Interface mutations in a minibinder designed against dihydrofolate reductase

The starting design was a minibinder of 73 residues that rested its second and third helices against dihydrofolate reductase, on a surface formed largely by loops and helical segments. Nothing was tested at the bench: all structures and all effects on binding were computed predictions.

Target sequence: MKLIAAVDKNWAIGYKNQLLVSIPSDMKQFRQKTTGHIVVMGRKTLESFPGGLPLKNRRNIVLTSNRNYQVKDAVIVHSEEELKEELKKYDTDEIFVIGGESIYRMLEPLCDEAFITKIDHSYQADAHFPNLDADPSWVLKEESEENTCFDLEYVFARYERE

Starting binder sequence: SPGRRERRRLRRQLDRIIGPRHAEDAEELAGEFAAEYGNAAQFDQYAAQVRNYGLSDQVLALMKQLAAAFLAE

Predicted complex (target, then binder):
Amino acid sequence: MKLIAAVDKNWAIGYKNQLLVSIPSDMKQFRQKTTGHIVVMGRKTLESFPGGLPLKNRRNIVLTSNRNYQVKDAVIVHSEEELKEELKKYDTDEIFVIGGESIYRMLEPLCDEAFITKIDHSYQADAHFPNLDADPSWVLKEESEENTCFDLEYVFARYERE
Amino acid sequence: SPGRRERRRLRRQLDRIIGPRHAEDAEELAGEFAAEYGNAAQFDQYAAQVRNYGLSDQVLALMKQLAAAFLAE
Repeated sequence: MKLIAAVDKNWAIGYKNQLLVSIPSDMKQFRQKTTGHIVVMGRKTLESFPGGLPLKNRRNIVLTSNRNYQVKDAVIVHSEEELKEELKKYDTDEIFVIGGESIYRMLEPLCDEAFITKIDHSYQADAHFPNLDADPSWVLKEESEENTCFDLEYVFARYERE
Repeated sequence: SPGRRERRRLRRQLDRIIGPRHAEDAEELAGEFAAEYGNAAQFDQYAAQVRNYGLSDQVLALMKQLAAAFLAE
């Protein structure tokens, strides 16, 4: 499976159930990589989207312990076990894990590739991604040139599990 | 199209307020929001993430209008 995230200098991904910042080329890359594929997320991540709706043109799989939770055009699973059973239906190369923190932490051991936007800033945050630079099983394979949006610097990085 | 003409008008206002380099970034953000979510009315929910760039309420209001102009194209 594949991880996709944008992180700050401290591998932070969010504050109060929202992304730290939005970068237009990052939004475009995310859409281009995930369109036509499967995206896996927690309920809080789905609800953080404008309008609280599933992402268009993608199979949305959402984990929540709330057994009465329903959203049109999303597959709802209620436990880690149910999630793993649902994921067996798909080619693992078609699955993108998109957050939040608990979902990244739960599924990272099953992933072999990570697309990480690395933002050169430190934000106030309450949610983090596993630090792949501190994990010897993960190797940085590709890194873009430095990019800028307003005065914010960032790079696109690709990691593989080896 | 009326959407494209409105977008150019709004872009010129942004150029005057924040300069052409930052206006390009602001326009691109509004365009990607419109492309992903297909709805300008929900821009206010998104604005917190864009406010981290230190953008004024005036600029954020223009960006919401830009998103609407993109959808009208």

Along helix 2 of the binder, R21 paired with target D151, while H22, D25 and A26 gathered around target F150. Binder E28, L29 and E32 lay against target P24, and E32 and E36 formed salt bridges to target R31, with E36 also reaching target R58. Target P50 met F33 and Y37 from helix 2 and Q42 and Q45 from helix 3. The rest of helix 3 followed the target's L19 to S22 loop. Each variant was made from, and compared with, the best design so far, termed the incumbent.

The first variant combined E32K and Y37D, a change predicted to hurt binding. Lysine replaced the salt bridge to target R31 with a like charge, and aspartate gave up the tyrosine's contact with target P50. Binder Q42 and Q45 also left that proline, and binder E36 parted from target R58. Either mutation could have been responsible, and neither was kept.

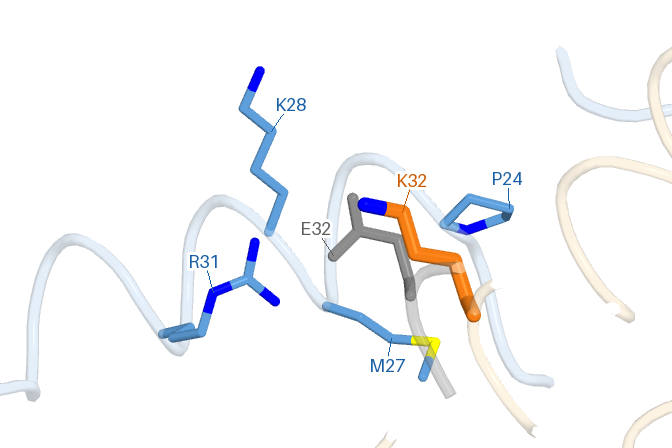
Binder mutation E32K, with the old side chain in gray, the new one in orange and target P24, M27, K28 and R31 in blue. Each close-up shows one of several predicted models, with close polar atoms joined by dashes; only those that persist from model to model count as bonds in the text.

After E36I, modelled binding moved downward relative to the incumbent. Isoleucine touched target M27 and R31, and binder Y37 gained contact with target F49 and L55, but the salt bridges to target R31 and R58 disappeared. Extra packing was apparently a poor exchange for a carboxylate beside these arginines.

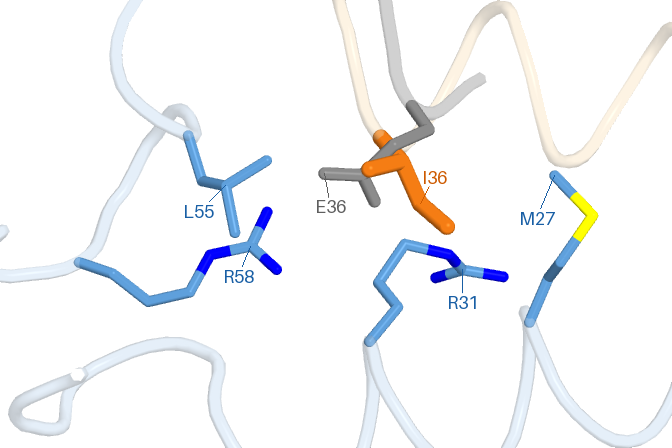
Binder mutation E36I beside target M27, R31, L55 and R58.

The N52P substitution enhanced predicted affinity and became the incumbent. Asparagine, in helix 3, had hydrogen bonded to the backbone of target L20 and touched target Y123, whereas proline rested against target V21. Nearby, binder Q49 exchanged its hydrogen bond to target S22 for one between their backbones, and binder Y46 gained a bond to the same serine. Proline often disrupts helices, but here its rigid ring may have settled the main chain against the target loop.

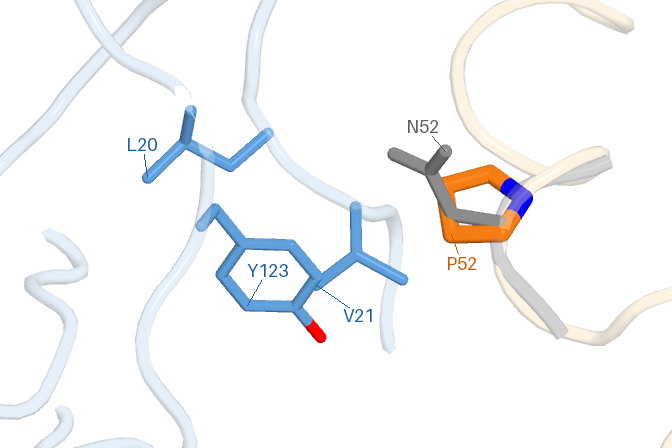
Binder mutation N52P with target L20, V21 and Y123.

With A35L installed, the design was expected to be an equivalent binder. Alanine, in helix 2, had only grazed target R31 and K56. Leucine leaned against the arginine and hydrogen bonded through its backbone to the lysine, but binder E36 stopped packing against target R31 and binder Q49 lost a bond to target Q18. Gains and losses may have cancelled, and alanine was retained.

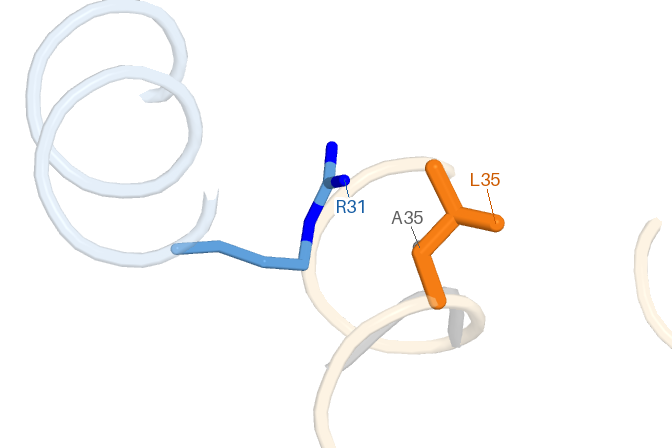
Binder mutation A35L next to target R31.

For Y46F, the prediction was that binding went up, and the mutation was carried forward. The helix 3 ring stayed against target S22 and M27, although removing the hydroxyl ended its hydrogen bond to the serine. Binder Q49 regained its earlier bond to that serine, and the backbone of binder A35 bonded to target K56. The site seemed to need the ring more than the hydroxyl, whose polar role a neighbor could assume.

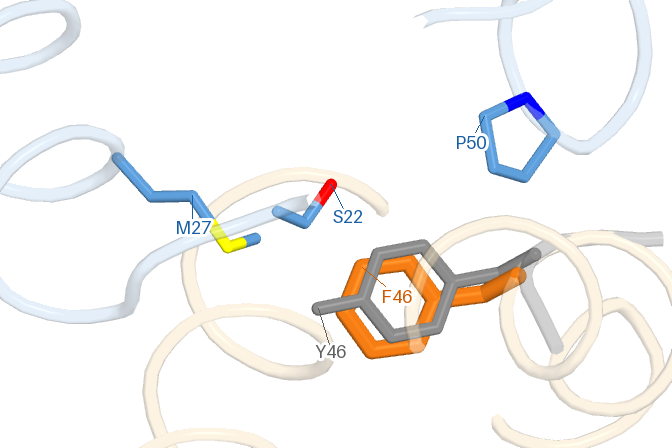
Binder mutation Y46F among target S22, M27 and P50.

The computed effect of Q45D on binding was neutral, and the incumbent stood. Like glutamine, aspartate touched target P50 and hydrogen bonded to the backbone of target G51, which probably explained why a shorter, charged side chain was tolerated.

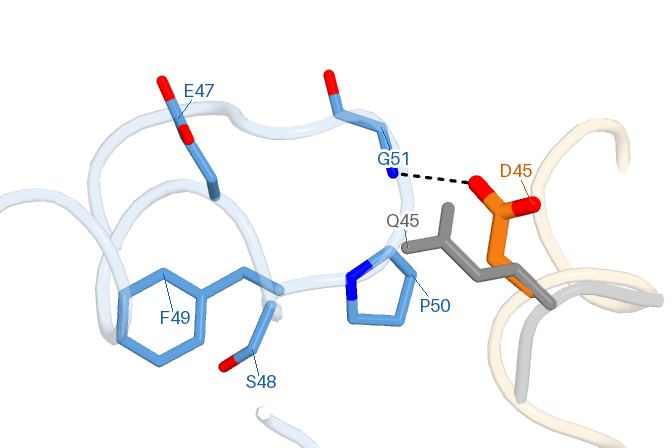
Binder mutation Q45D alongside the target segment from E47 to G51.

The paired E32W and Q45F changes hurt predicted binding severely. Tryptophan retained only target M27, losing P24, K28 and the salt bridge to R31. Phenylalanine left target P50 and G51 and merely brushed S48, and binder F33 also came away from the proline. New contacts around target F150 did not compensate. Large rings appeared ill suited to one or both of these polar positions, but their effects could not be separated.

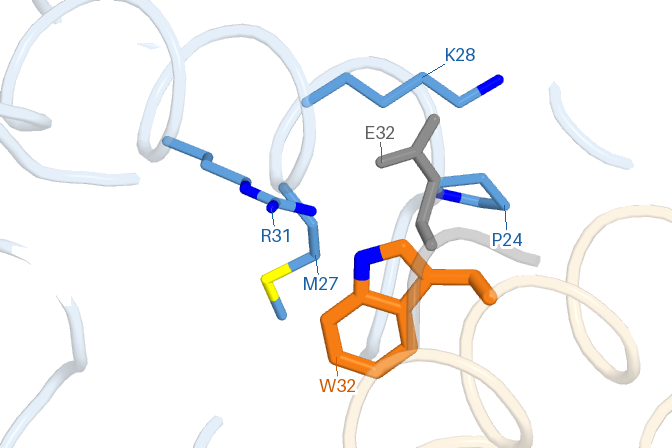
Binder mutation E32W facing target P24, M27, K28 and R31.

According to the model, D25V moved binding neither up nor down, and it was not adopted. Valine still touched target F150 but lost the aspartate's hydrogen bond to that residue's backbone and its contact with target C149. Further along helix 2, E36 and Y37 picked up target L55 and F49, respectively. The lost interactions were presumably either minor or offset by this packing.

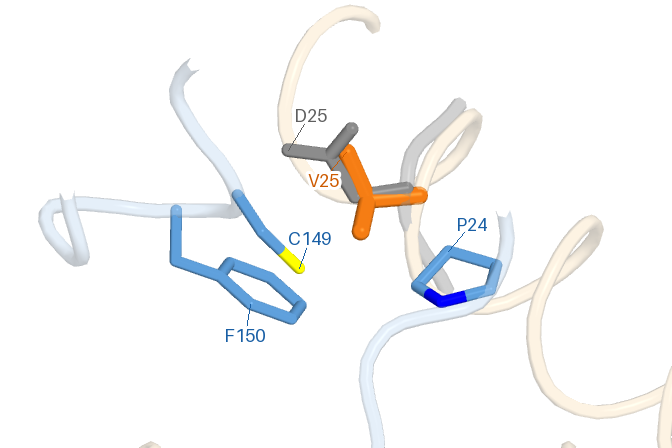
Binder mutation D25V near target P24, C149 and F150.

The Q49F substitution reduced predicted affinity. Glutamine had been hydrogen bonded to target S22, including backbone to backbone, whereas phenylalanine simply lay against target S22 and M27. Binder F46 lost the serine and binder Q45 its bond to target G51, while binder Q42 shifted to new contacts. The bulky ring probably disturbed the close fit of helix 3 to the target loops.

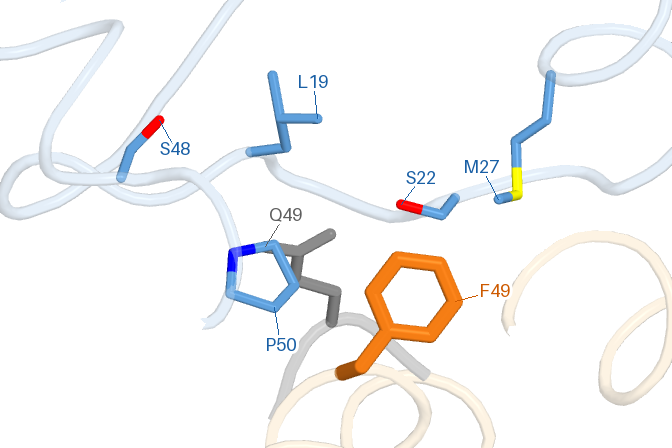
Binder mutation Q49F with target L19, S22, M27, S48 and P50.

With E28A and Q42L installed, the design was predicted to be a superior binder, and both mutations entered the incumbent. Their partners did not change: binder residue 28 still met target P24, and residue 42 still met target P50 and G51, so the contacts alone did not explain the gain. Nonpolar side chains may have suited these proline surfaces better, though neither mutation could be credited individually.

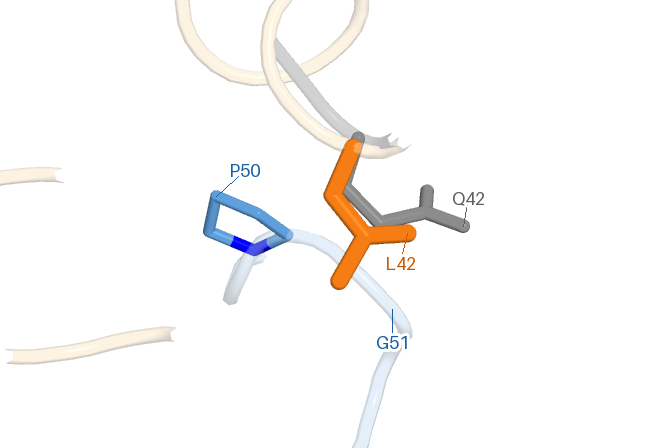
Binder mutation Q42L against target P50 and G51.

The L29M change was neutral for modelled binding, so leucine stayed. Methionine kept contact with target S22 and P24 while losing I23, suggesting that a more flexible hydrophobic chain could serve about as well.

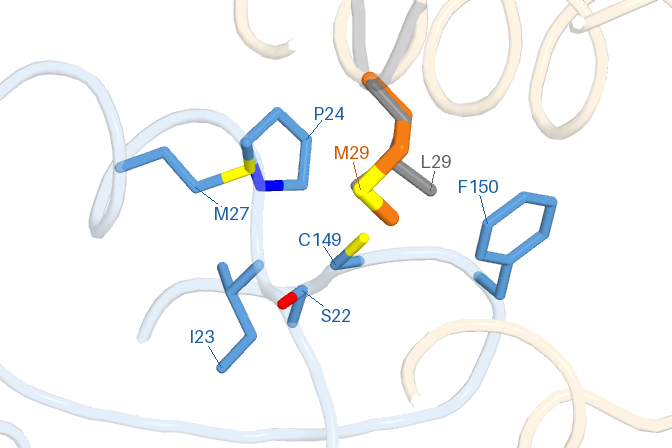
Binder mutation L29M with target S22, I23, P24 and nearby residues.

After L29T, computed binding stayed level with the incumbent, which was retained. The smaller threonine reached target P24 but no longer S22 or I23, and binder F46 gained contact with target P50. The leucine's wider reach therefore seemed dispensable.

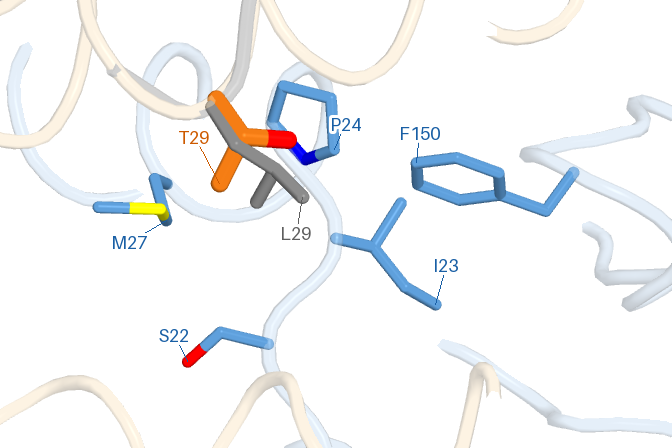
Binder mutation L29T beside target S22, I23, P24, M27 and F150.

The Y53H substitution was neutral with respect to predicted affinity and was not kept. Histidine, at the end of helix 3, preserved the contacts with target V21 and F150 and the hydrogen bond to the backbone of target S22, but lost target C149 and L152. A smaller ring able to hydrogen bond apparently supplied most of what tyrosine had offered.

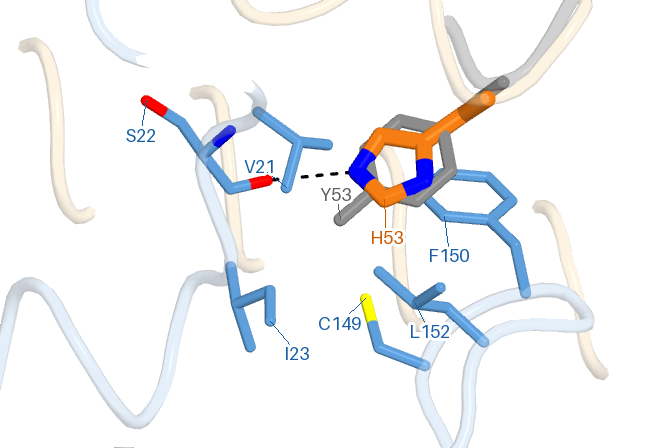
Binder mutation Y53H among target V21, S22, I23, C149, F150 and L152.

Carrying Q49N, the design was modelled as an equivalent binder, and glutamine remained. The shorter amide lost contact with target L19 and the side-chain hydrogen bonding to target S22, yet the bond between the backbones survived. Since phenylalanine had lost that bond and fared worse, the main-chain pairing may have been the more important feature.

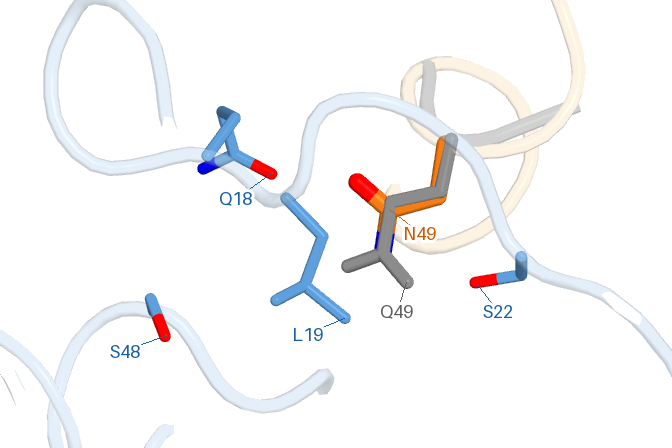
Binder mutation Q49N near target Q18, L19, S22 and S48.

For A26S, the prediction was that binding stayed flat. Both alanine and serine only skimmed target F150, so the added hydroxyl probably had little to act on. The incumbent was unchanged.

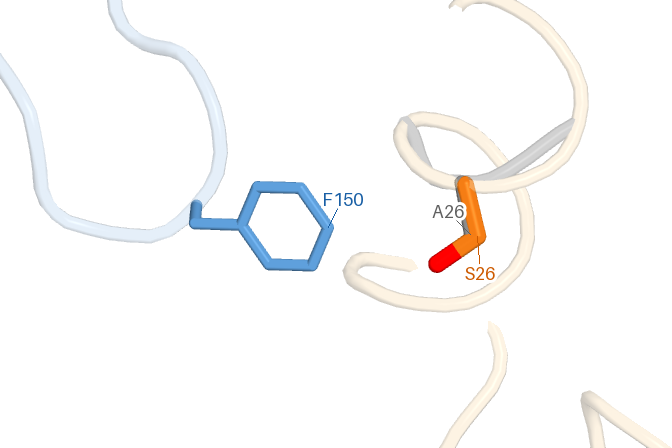
Binder mutation A26S next to target F150.

The joint effect of A28V and E32Y on predicted binding was strongly detrimental. Valine still touched target P24, and tyrosine kept the glutamate's contacts with target P24, M27 and K28, but not its salt bridge to R31. Binder E36 paired with that arginine instead, without rescuing the design. This pointed to a need for the charge at binder position 32, although a cost from the branched valine within the helix could not be excluded.

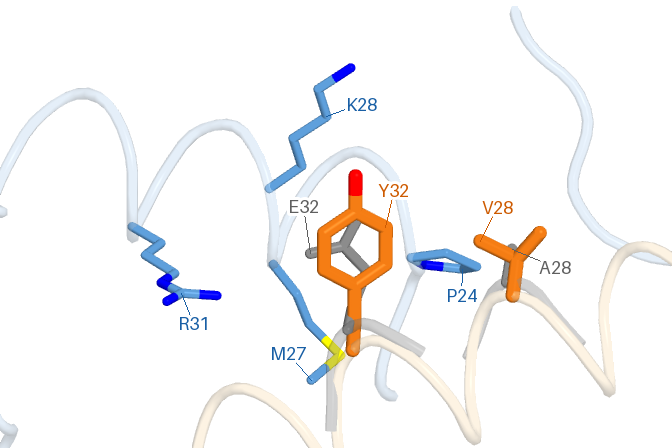
Binder mutations E32Y and A28V facing target P24, M27, K28 and R31.

Together, the L29K and E32I changes greatly hurt modelled binding. Leucine had lain along target S22 to P24, and glutamate had paired with target R31, but the variant could not be placed reliably on the target, so no new contacts could be read. Removing an acid and adding a base near a positively charged surface was a plausible, unconfirmed cause.

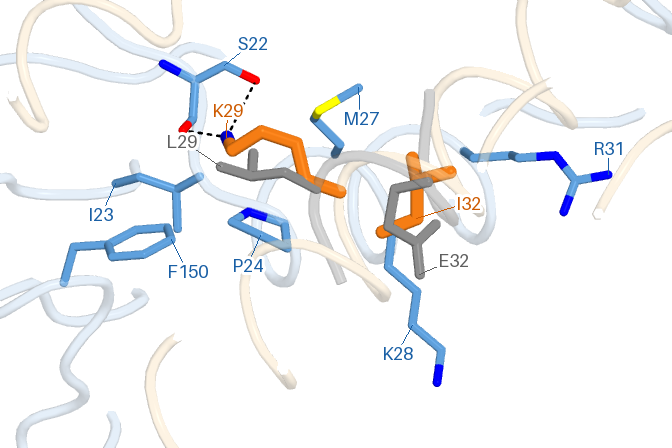
Binder mutations L29K and E32I with target residues including S22, P24, K28 and R31.

In the model, F33Y shifted binding in neither direction, and phenylalanine was retained. Either ring rested against target P50, although binder L42 lost contact with target G51 in the variant. The hydroxyl found no target partner and seemed to add nothing.

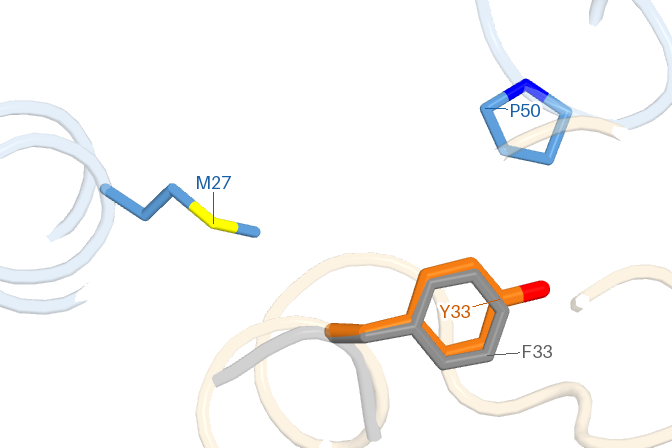
Binder mutation F33Y beside target M27 and P50.

The best design overall thus carried E28A, Q42L, Y46F and N52P. It was predicted to bind far better than the starting design, and its interface was modelled with confidence.

Final binder sequence: SPGRRERRRLRRQLDRIIGPRHAEDAEALAGEFAAEYGNAALFDQFAAQVRPYGLSDQVLALMKQLAAAFLAE

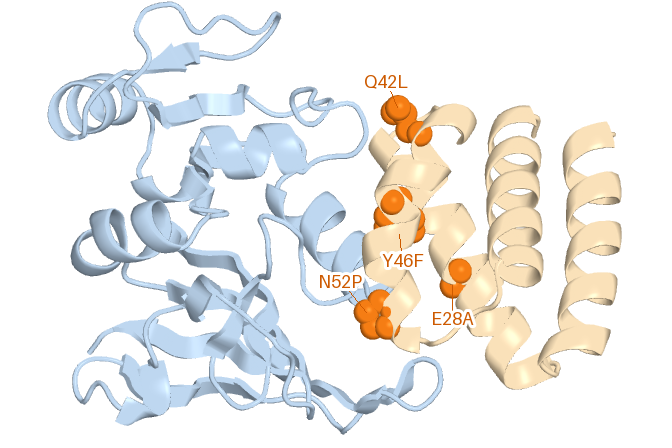
The final complex, with the target in pale blue, the binder in pale orange and the side chains that differ from the start as orange spheres.

Taken together, the predictions favored acidic side chains at binder positions 32 and 36, opposite target R31 and R58. The evidence was direct for position 36 and indirect for position 32, where every replacement fared worse but always came with a second mutation. Along the target's L19 to S22 loop, they favored proline at binder position 52, phenylalanine at 46 and an amide at 49 that preserved the backbone bond to target S22, with either tyrosine or histidine at 53. Against target P24 and P50, they preferred the nonpolar binder pair A28 and L42, with aromatic rings retained at 33 and 37.

Binder positions 25, 26, 29, 35 and 45 tolerated the single mutations tried without a clear predicted gain. The changes to avoid, on these predictions, were those that removed the acids facing the target's arginines or forced a bulky ring into a position where helix 3 hydrogen bonded to the target backbone through a glutamine residue.